The site on Cmr5, a type III-B CRISPR-associated protein from Thomasclavelia, poses a mixed chemical problem. Its helices present small alanine, glycine and serine residues beside larger hydrophobic side chains, with lysines and acidic groups nearby. A binder has to cover the nonpolar surface while accommodating the polar groups it buries. Here that binder is a helical miniprotein of 93 residues.

Target sequence: MNKKNVNAYITTAYDALKDSSMVENNKLTDNYKAQISAFGASIIMGNVKTAIAYFCKNKDKEVIMKVIYKTLKKGSDLKKITGADLFNDVVNETYSKDDVLEAAIAIKLAMNLFEDVEQNRVDE

Starting binder sequence: SEEEKEEKKRIFKEILKKYIEILKELLEILEEQNEEEPDEEDEELIEKIEIAIDFLEDTKNDLPHFEDLEELEFILKQAKEFIKRVIRRIKNR

Predicted structure:
Amino acid sequence: MNKKNVNAYITTAYDALKDSSMVENNKLTDNYKAQISAFGASIIMGNVKTAIAYFCKNKDKEVIMKVIYKTLKKGSDLKKITGADLFNDVVNETYSKDDVLEAAIAIKLAMNLFEDVEQNRVDE
Amino acid sequence: SEEEKEEKKRIFKEILKKYIEILKELLEILEEQNEEEPDEEDEELIEKIEIAIDFLEDTKNDLPHFEDLEELEFILKQAKEFIKRVIRRIKNR
Repeated sequence: MNKKNVNAYITTAYDALKDSSMVENNKLTDNYKAQISAFGASIIMGNVKTAIAYFCKNKDKEVIMKVIYKTLKKGSDLKKITGADLFNDVVNETYSKDDVLEAAIAIKLAMNLFEDVEQNRVDE
Repeated sequence: SEEEKEEKKRIFKEILKKYIEILKELLEILEEQNEEEPDEEDEELIEKIEIAIDFLEDTKNDLPHFEDLEELEFILKQAKEFIKRVIRRIKNR
């Protein structure tokens, strides 16, 4: 894992999150923080192709794959990309396992820049 | 049922906690081996184990937010296979 690449992705990750359905009114649900953590674990411990395929199973998980893809491919339009696009670009080796992992880490870091939707938390 | 879901989550949390503890023990062993006989591949594996532990700790702490038990089963399977690979590497040193 290359920390310089993670740092380079952070601004793009923030923009991708902001443009996605995962963030509304500058707020992000804890469910997506949990899911990006699970995805990161599955990549590092296992097979990136399998992890992407698994996360493309439903729309809740697929949006995470779209945000990762937009983070990797600056300028892509979230409305036009799919999780299959990420899968295919990993299969054809346009992006490596490390690229996907670095993007996922950058997204996880960028998530800290948004407020939590979980308004049931007692004010600290 | 919701009761069955919550019981399964509790079990998953305990298994996840156990896998994290195992990975921490394996990390210590691998670090000791690497201090005695440095190896670049093992240094990379050490970094991977550290990152995996961080992600698994976050997954464990965020378990109440998981809606999909199949996802948790997938993560546990990946962790189990990863642990097996680390053990195999340590033994083959």

All structures and binding effects described here come from computation, not experiment. Each variant makes substitutions in the working design, the best binder so far, and is compared with it.

## Variant 1

Which way does affinity move with I51T, F74S and A79F?

Prediction: Downward. In the starting binder, I51 on helix 2 touches target M1. On helix 3, F74 rests on target S42, T50, A51 and Y54, and A79 meets target M45. The variant has no reliable modelled pose, so lost hydrophobic surface and crowding at position 79 are only possible causes. The working design stays.

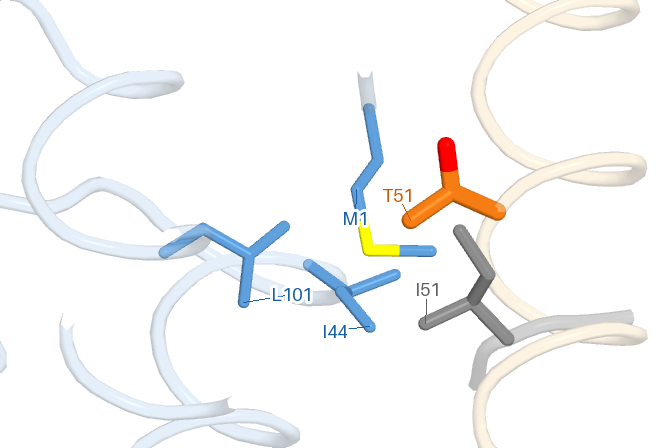
I51T beside target M1, I44 and L101, with the old side chain gray, the new one orange and target residues blue. Dashes in these pictures mark polar contacts in a single prediction; only those that persist from model to model count as bonds in the text.

## Variant 2

Does R85F compromise recognition of the target?

Prediction: No, recognition is about the same. R85, on binder helix 3, hydrogen-bonds to the backbone of target M45, whereas phenylalanine finds no lasting contact. That bond seems dispensable, but the substitution is not kept.

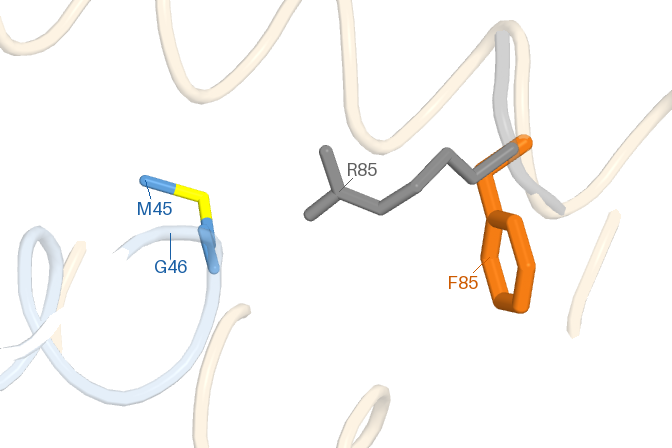
R85F with target M45 and G46.

## Variant 3

Do Q78K, F82L and R85Y together bring a gain in affinity?

Prediction: No, they reduce it. Along binder helix 3, Q78 grazes target S42 and its neighbors, F82 lies against target M45, and R85 bonds to that methionine's backbone. The variant cannot be placed confidently on the target, and no single substitution can be blamed. All are dropped.

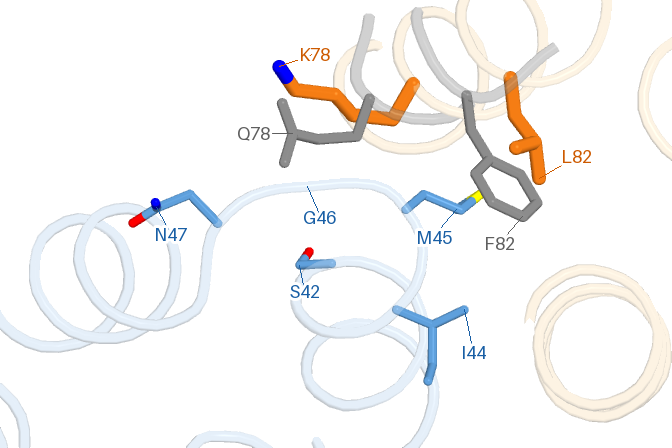
Q78K and F82L with target S42, I44, M45, G46 and N47.

## Variant 4

Does the F74Y variant bind less well than the working design?

Prediction: No, about as well. On binder helix 3, tyrosine keeps the contact with target Y54 but gives up those with target S42, T50 and A51. Ring-to-ring packing may be what matters most here. F74 stays.

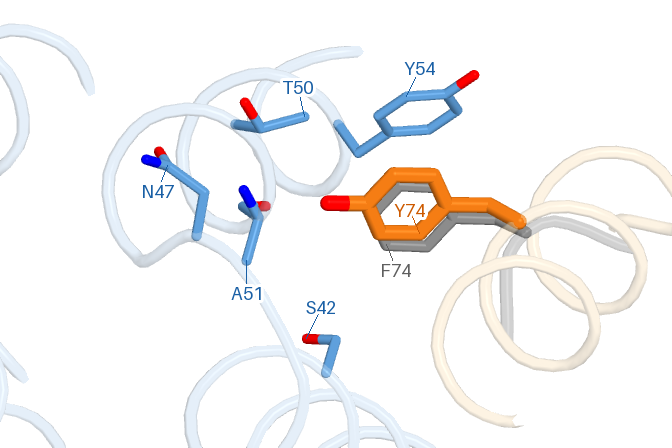
F74Y with target S42, N47, T50, A51 and Y54.

## Variant 5

What does E71Q do to the binder's affinity?

Prediction: Raises it. E71, on binder helix 3, forms a salt bridge with target K61. Glutamine gives that up, keeps the packing against target Y54 and K61 and a backbone hydrogen bond with Y54, and adds a hydrogen bond to target Q35. Binder Q78 also gains a bond to target S42. A neutral amide, able to donate as well as accept hydrogen bonds, probably suits this spot better than a carboxylate. E71Q enters the working design.

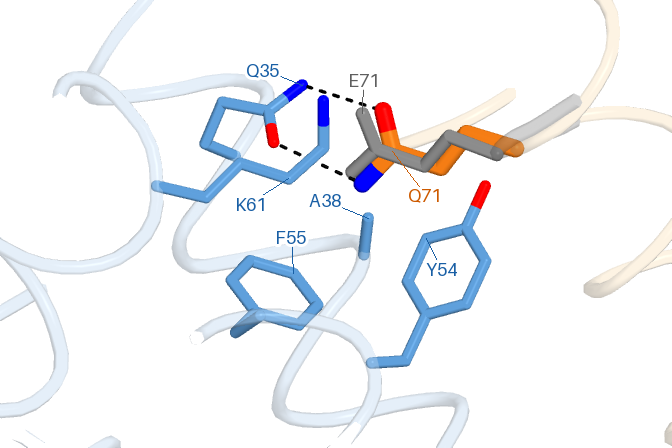
E71Q with target Q35, A38, Y54, F55 and K61.

## Variant 6

In which direction do E47D, F55L and L56R move affinity?

Prediction: Upward. All sit on binder helix 2. D47 hydrogen-bonds to the backbone of target M1, which glutamate only brushed. L55 covers much the same patch as phenylalanine, including target S37, G40, A41 and I105. R56 keeps leucine's contact with target M45, adds target A41, and bonds to the backbone of target A38. Binder D58 also gains a bond to target S37. The new polar contacts plausibly help, though the credit cannot be divided. All three substitutions are carried forward.

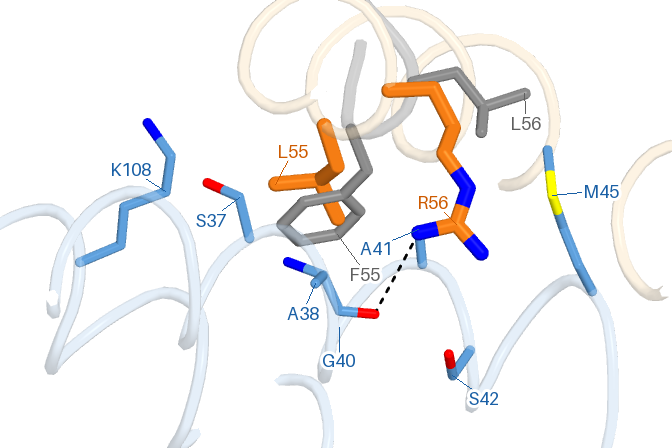
F55L and L56R with target S37, A38, G40, A41, S42, M45 and K108.

## Variant 7

Do D58T, F66V and Q71E compromise recognition?

Prediction: Yes, severely. On binder helix 2, T58 lacks aspartate's hydrogen bond to target S37 and salt bridge to target K108. In the following loop, V66 loses phenylalanine's hold on target A34 and A38, while E71 loses the bond to target Q35. The pose shifts, and any of these losses could contribute. None of the substitutions is kept.

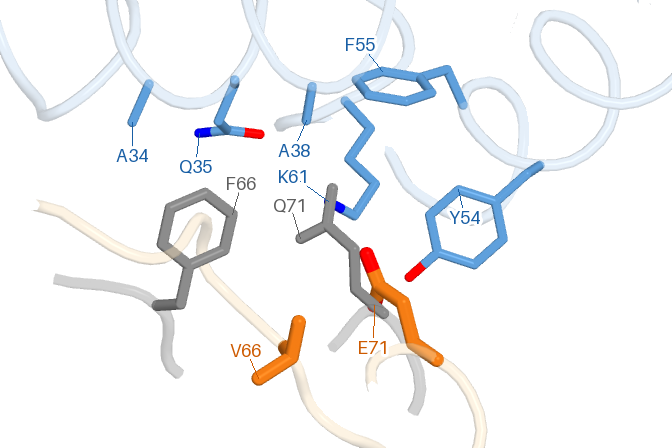
Q71E and F66V with target A34, Q35, A38, Y54, F55 and K61.

## Variant 8

Is Q78S a gain-of-affinity substitution?

Prediction: No, it greatly reduces affinity. Serine on binder helix 3 still touches target S42 but no longer hydrogen-bonds to it, presumably because it is too short. Binder A52 also leaves target M45, and new contacts elsewhere apparently do not compensate. Q78 stays.

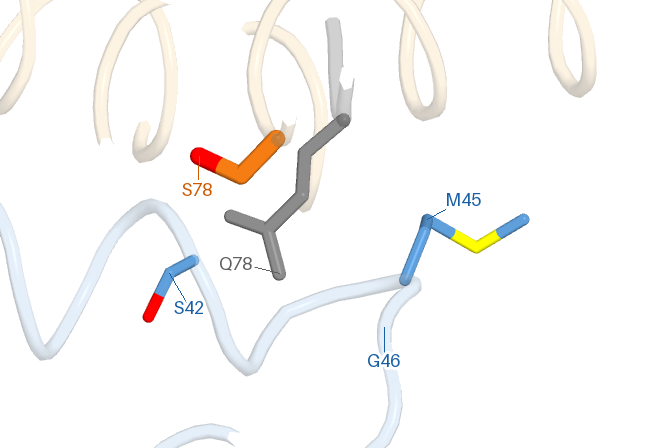
Q78S with target S42, M45 and G46.

## Variant 9

Does the I75V variant bind less well than the working design?

Prediction: Yes, far less well. I75, on binder helix 3, only skims target A38, and valine makes no stable contact, which hardly explains so large a drop. Binder R56 also loses its bond to the A38 backbone, so isoleucine may support the surrounding arrangement. I75 is retained.

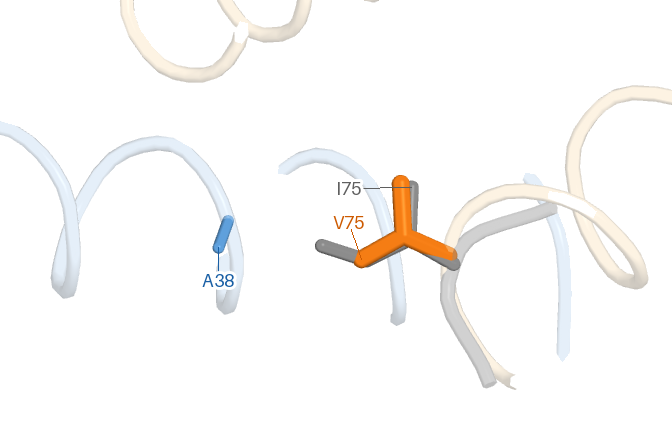
I75V with target A38.

## Variant 10

What does E67K do to affinity?

Prediction: Raises it. In the binder loop between helices 2 and 3, glutamate has no persistent target contact, and lysine only just reaches target D30. Nearby, binder D62 gains a hydrogen bond to target N31, and binder H65 moves its packing from N31 to target E118. A positive charge may suit this acidic edge, though direct contact explains little. E67K joins the working design.

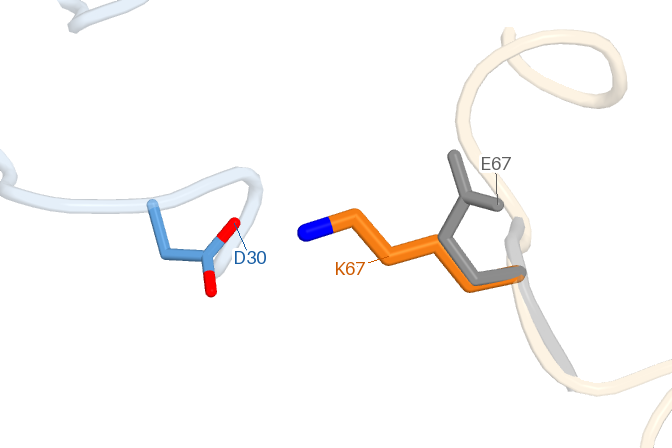
E67K with target D30.

## Variant 11

Which way does affinity move with Q71E alone?

Prediction: Sharply downward. Glutamate on binder helix 3 restores the salt bridge to target K61 but forfeits the bond to target Q35. Binder D68 loses its own bridge to K61, so the acids may be competing for that lysine. Binder F74 also slips off target Y54. Q71 stays.

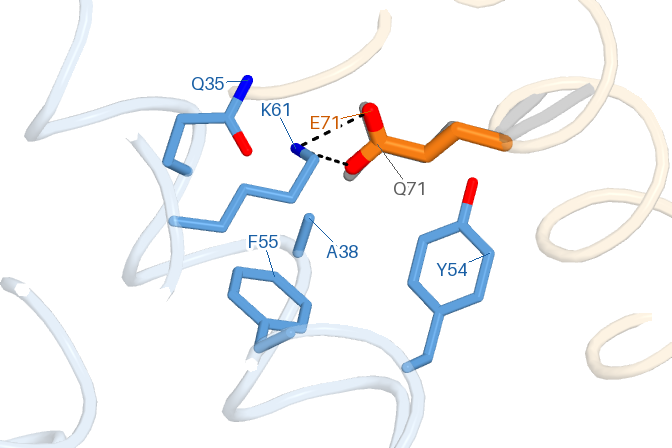
Q71E with target Q35, A38, Y54, F55 and K61.

## Variant 12

Does R56M compromise recognition?

Prediction: Yes, badly. Methionine on binder helix 2 still lies against target M45, but loses the contact with target A41 and cannot donate a hydrogen bond to the backbone of target A38. Like the original leucine, it offers only nonpolar surface, which suggests that arginine's polar tip matters. R56 remains.

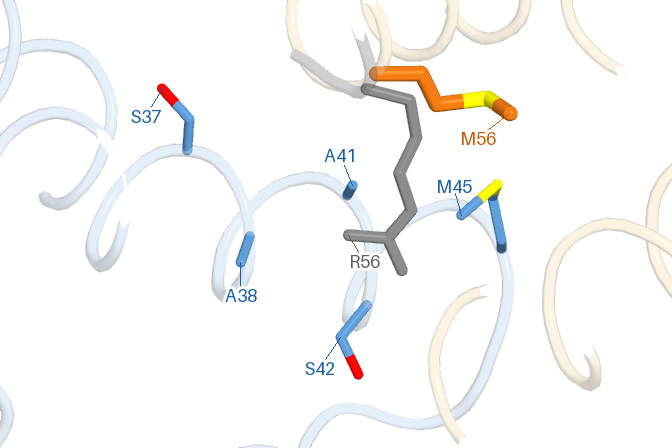
R56M with target S37, A38, A41, S42 and M45.

## Variant 13

Is Q78S a gain-of-affinity substitution now that the binder carries K67?

Prediction: No, affinity falls steeply. Serine again touches target S42 without bonding to it, and this time binder R56 loses its bond to target A38. The missing S42 bond is common to both backgrounds, making it a likely cause. Q78 is kept.

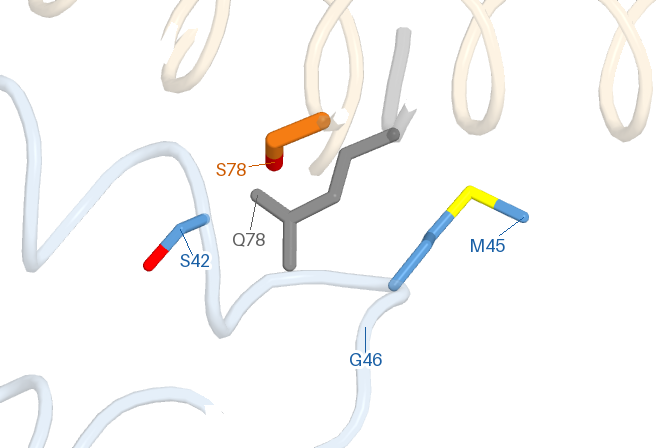
Q78S with target S42, M45 and G46.

## Variant 14

Does the K48R variant bind less well than the working design?

Prediction: No, roughly as well. On binder helix 2, arginine preserves the salt bridge to target D98 while giving up lysine's packing against target I44 and L101. The charge may count for more than that packing. K48 stays.

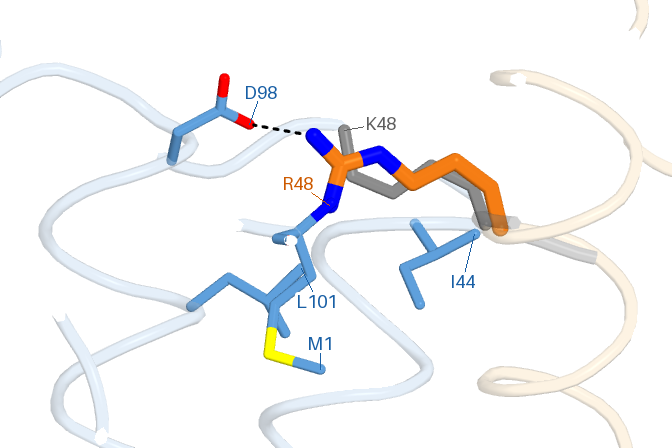
K48R with target M1, I44, D98 and L101.

## Variant 15

What does F66I do to affinity?

Prediction: Lowers it greatly. In the binder loop, phenylalanine rests on target A34, whereas isoleucine only grazes target A34 and Q35. Binder R56 and D58 also lose their hydrogen bonds to target A38 and S37. The ring may brace the end of helix 2 in a way a smaller, branched side chain cannot. F66 is retained.

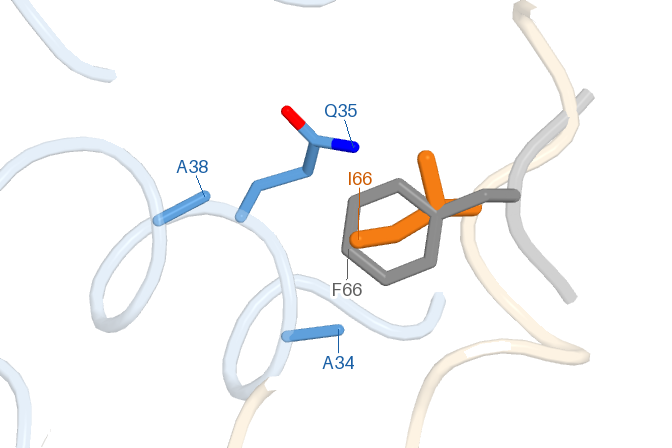
F66I with target A34, Q35 and A38.

## Variant 16

In which direction does Q71L move affinity?

Prediction: Steeply downward. Leucine on binder helix 3 packs against target F55 and K61, but the hydrogen bonds with target Q35 and Y54 disappear. Since glutamate also fares worse, this position seems to need the amide's bonding, beyond simply being uncharged. Q71 stays.

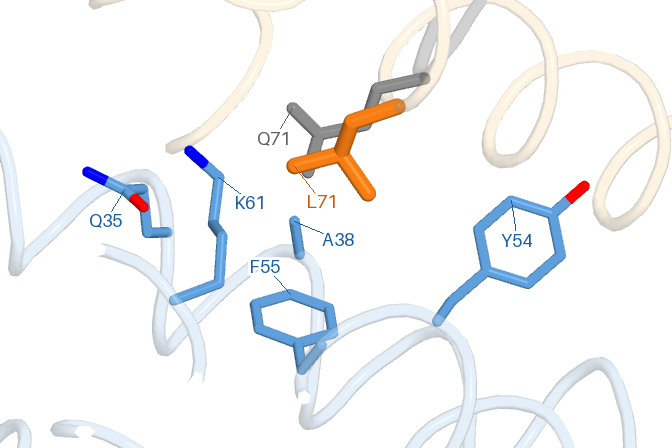
Q71L with target Q35, A38, Y54, F55 and K61.

## What the target wants

The best design overall is variant 10, carrying E47D, F55L, L56R, E67K and E71Q. It is predicted to bind far better than the starting binder, with a confidently modelled interface.

Final binder sequence: SEEEKEEKKRIFKEILKKYIEILKELLEILEEQNEEEPDEEDEELIDKIEIAIDLREDTKNDLPHFKDLEQLEFILKQAKEFIKRVIRRIKNR

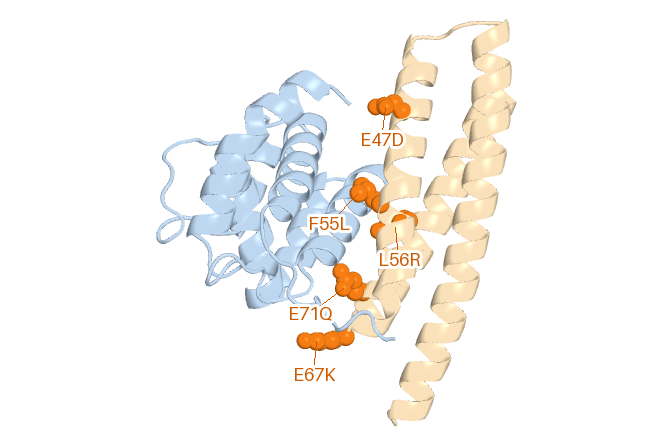
The final complex, with the target pale blue, the binder pale orange and side chains that differ from the start shown as orange spheres.

The predictions favor nonpolar packing held in place by polar side chains with enough reach. Binder I51, A52, A79 and F82 cover the patch around target I44 and M45, while L55 lies over target G40 and A41. The clearest preferences are for binder R56 bonding to the backbone of target A38, Q71 to target Q35, and Q78 to target S42. Phenylalanine at binder position 66 and isoleucine at 75 appear to support this network.

Around it, the predictions favor lysine over glutamate at binder position 67, near target D30. Binder D58 pairs with target K108, though it is never tested alone. There is latitude for either lysine or arginine at binder position 48, for phenylalanine or tyrosine at 74, and for phenylalanine at 85.

The predictions argue against shrinking binder positions 66, 75 or 78, placing methionine at 56, or putting an acid or leucine at 71, even where that offers a new salt bridge or hydrophobic contact.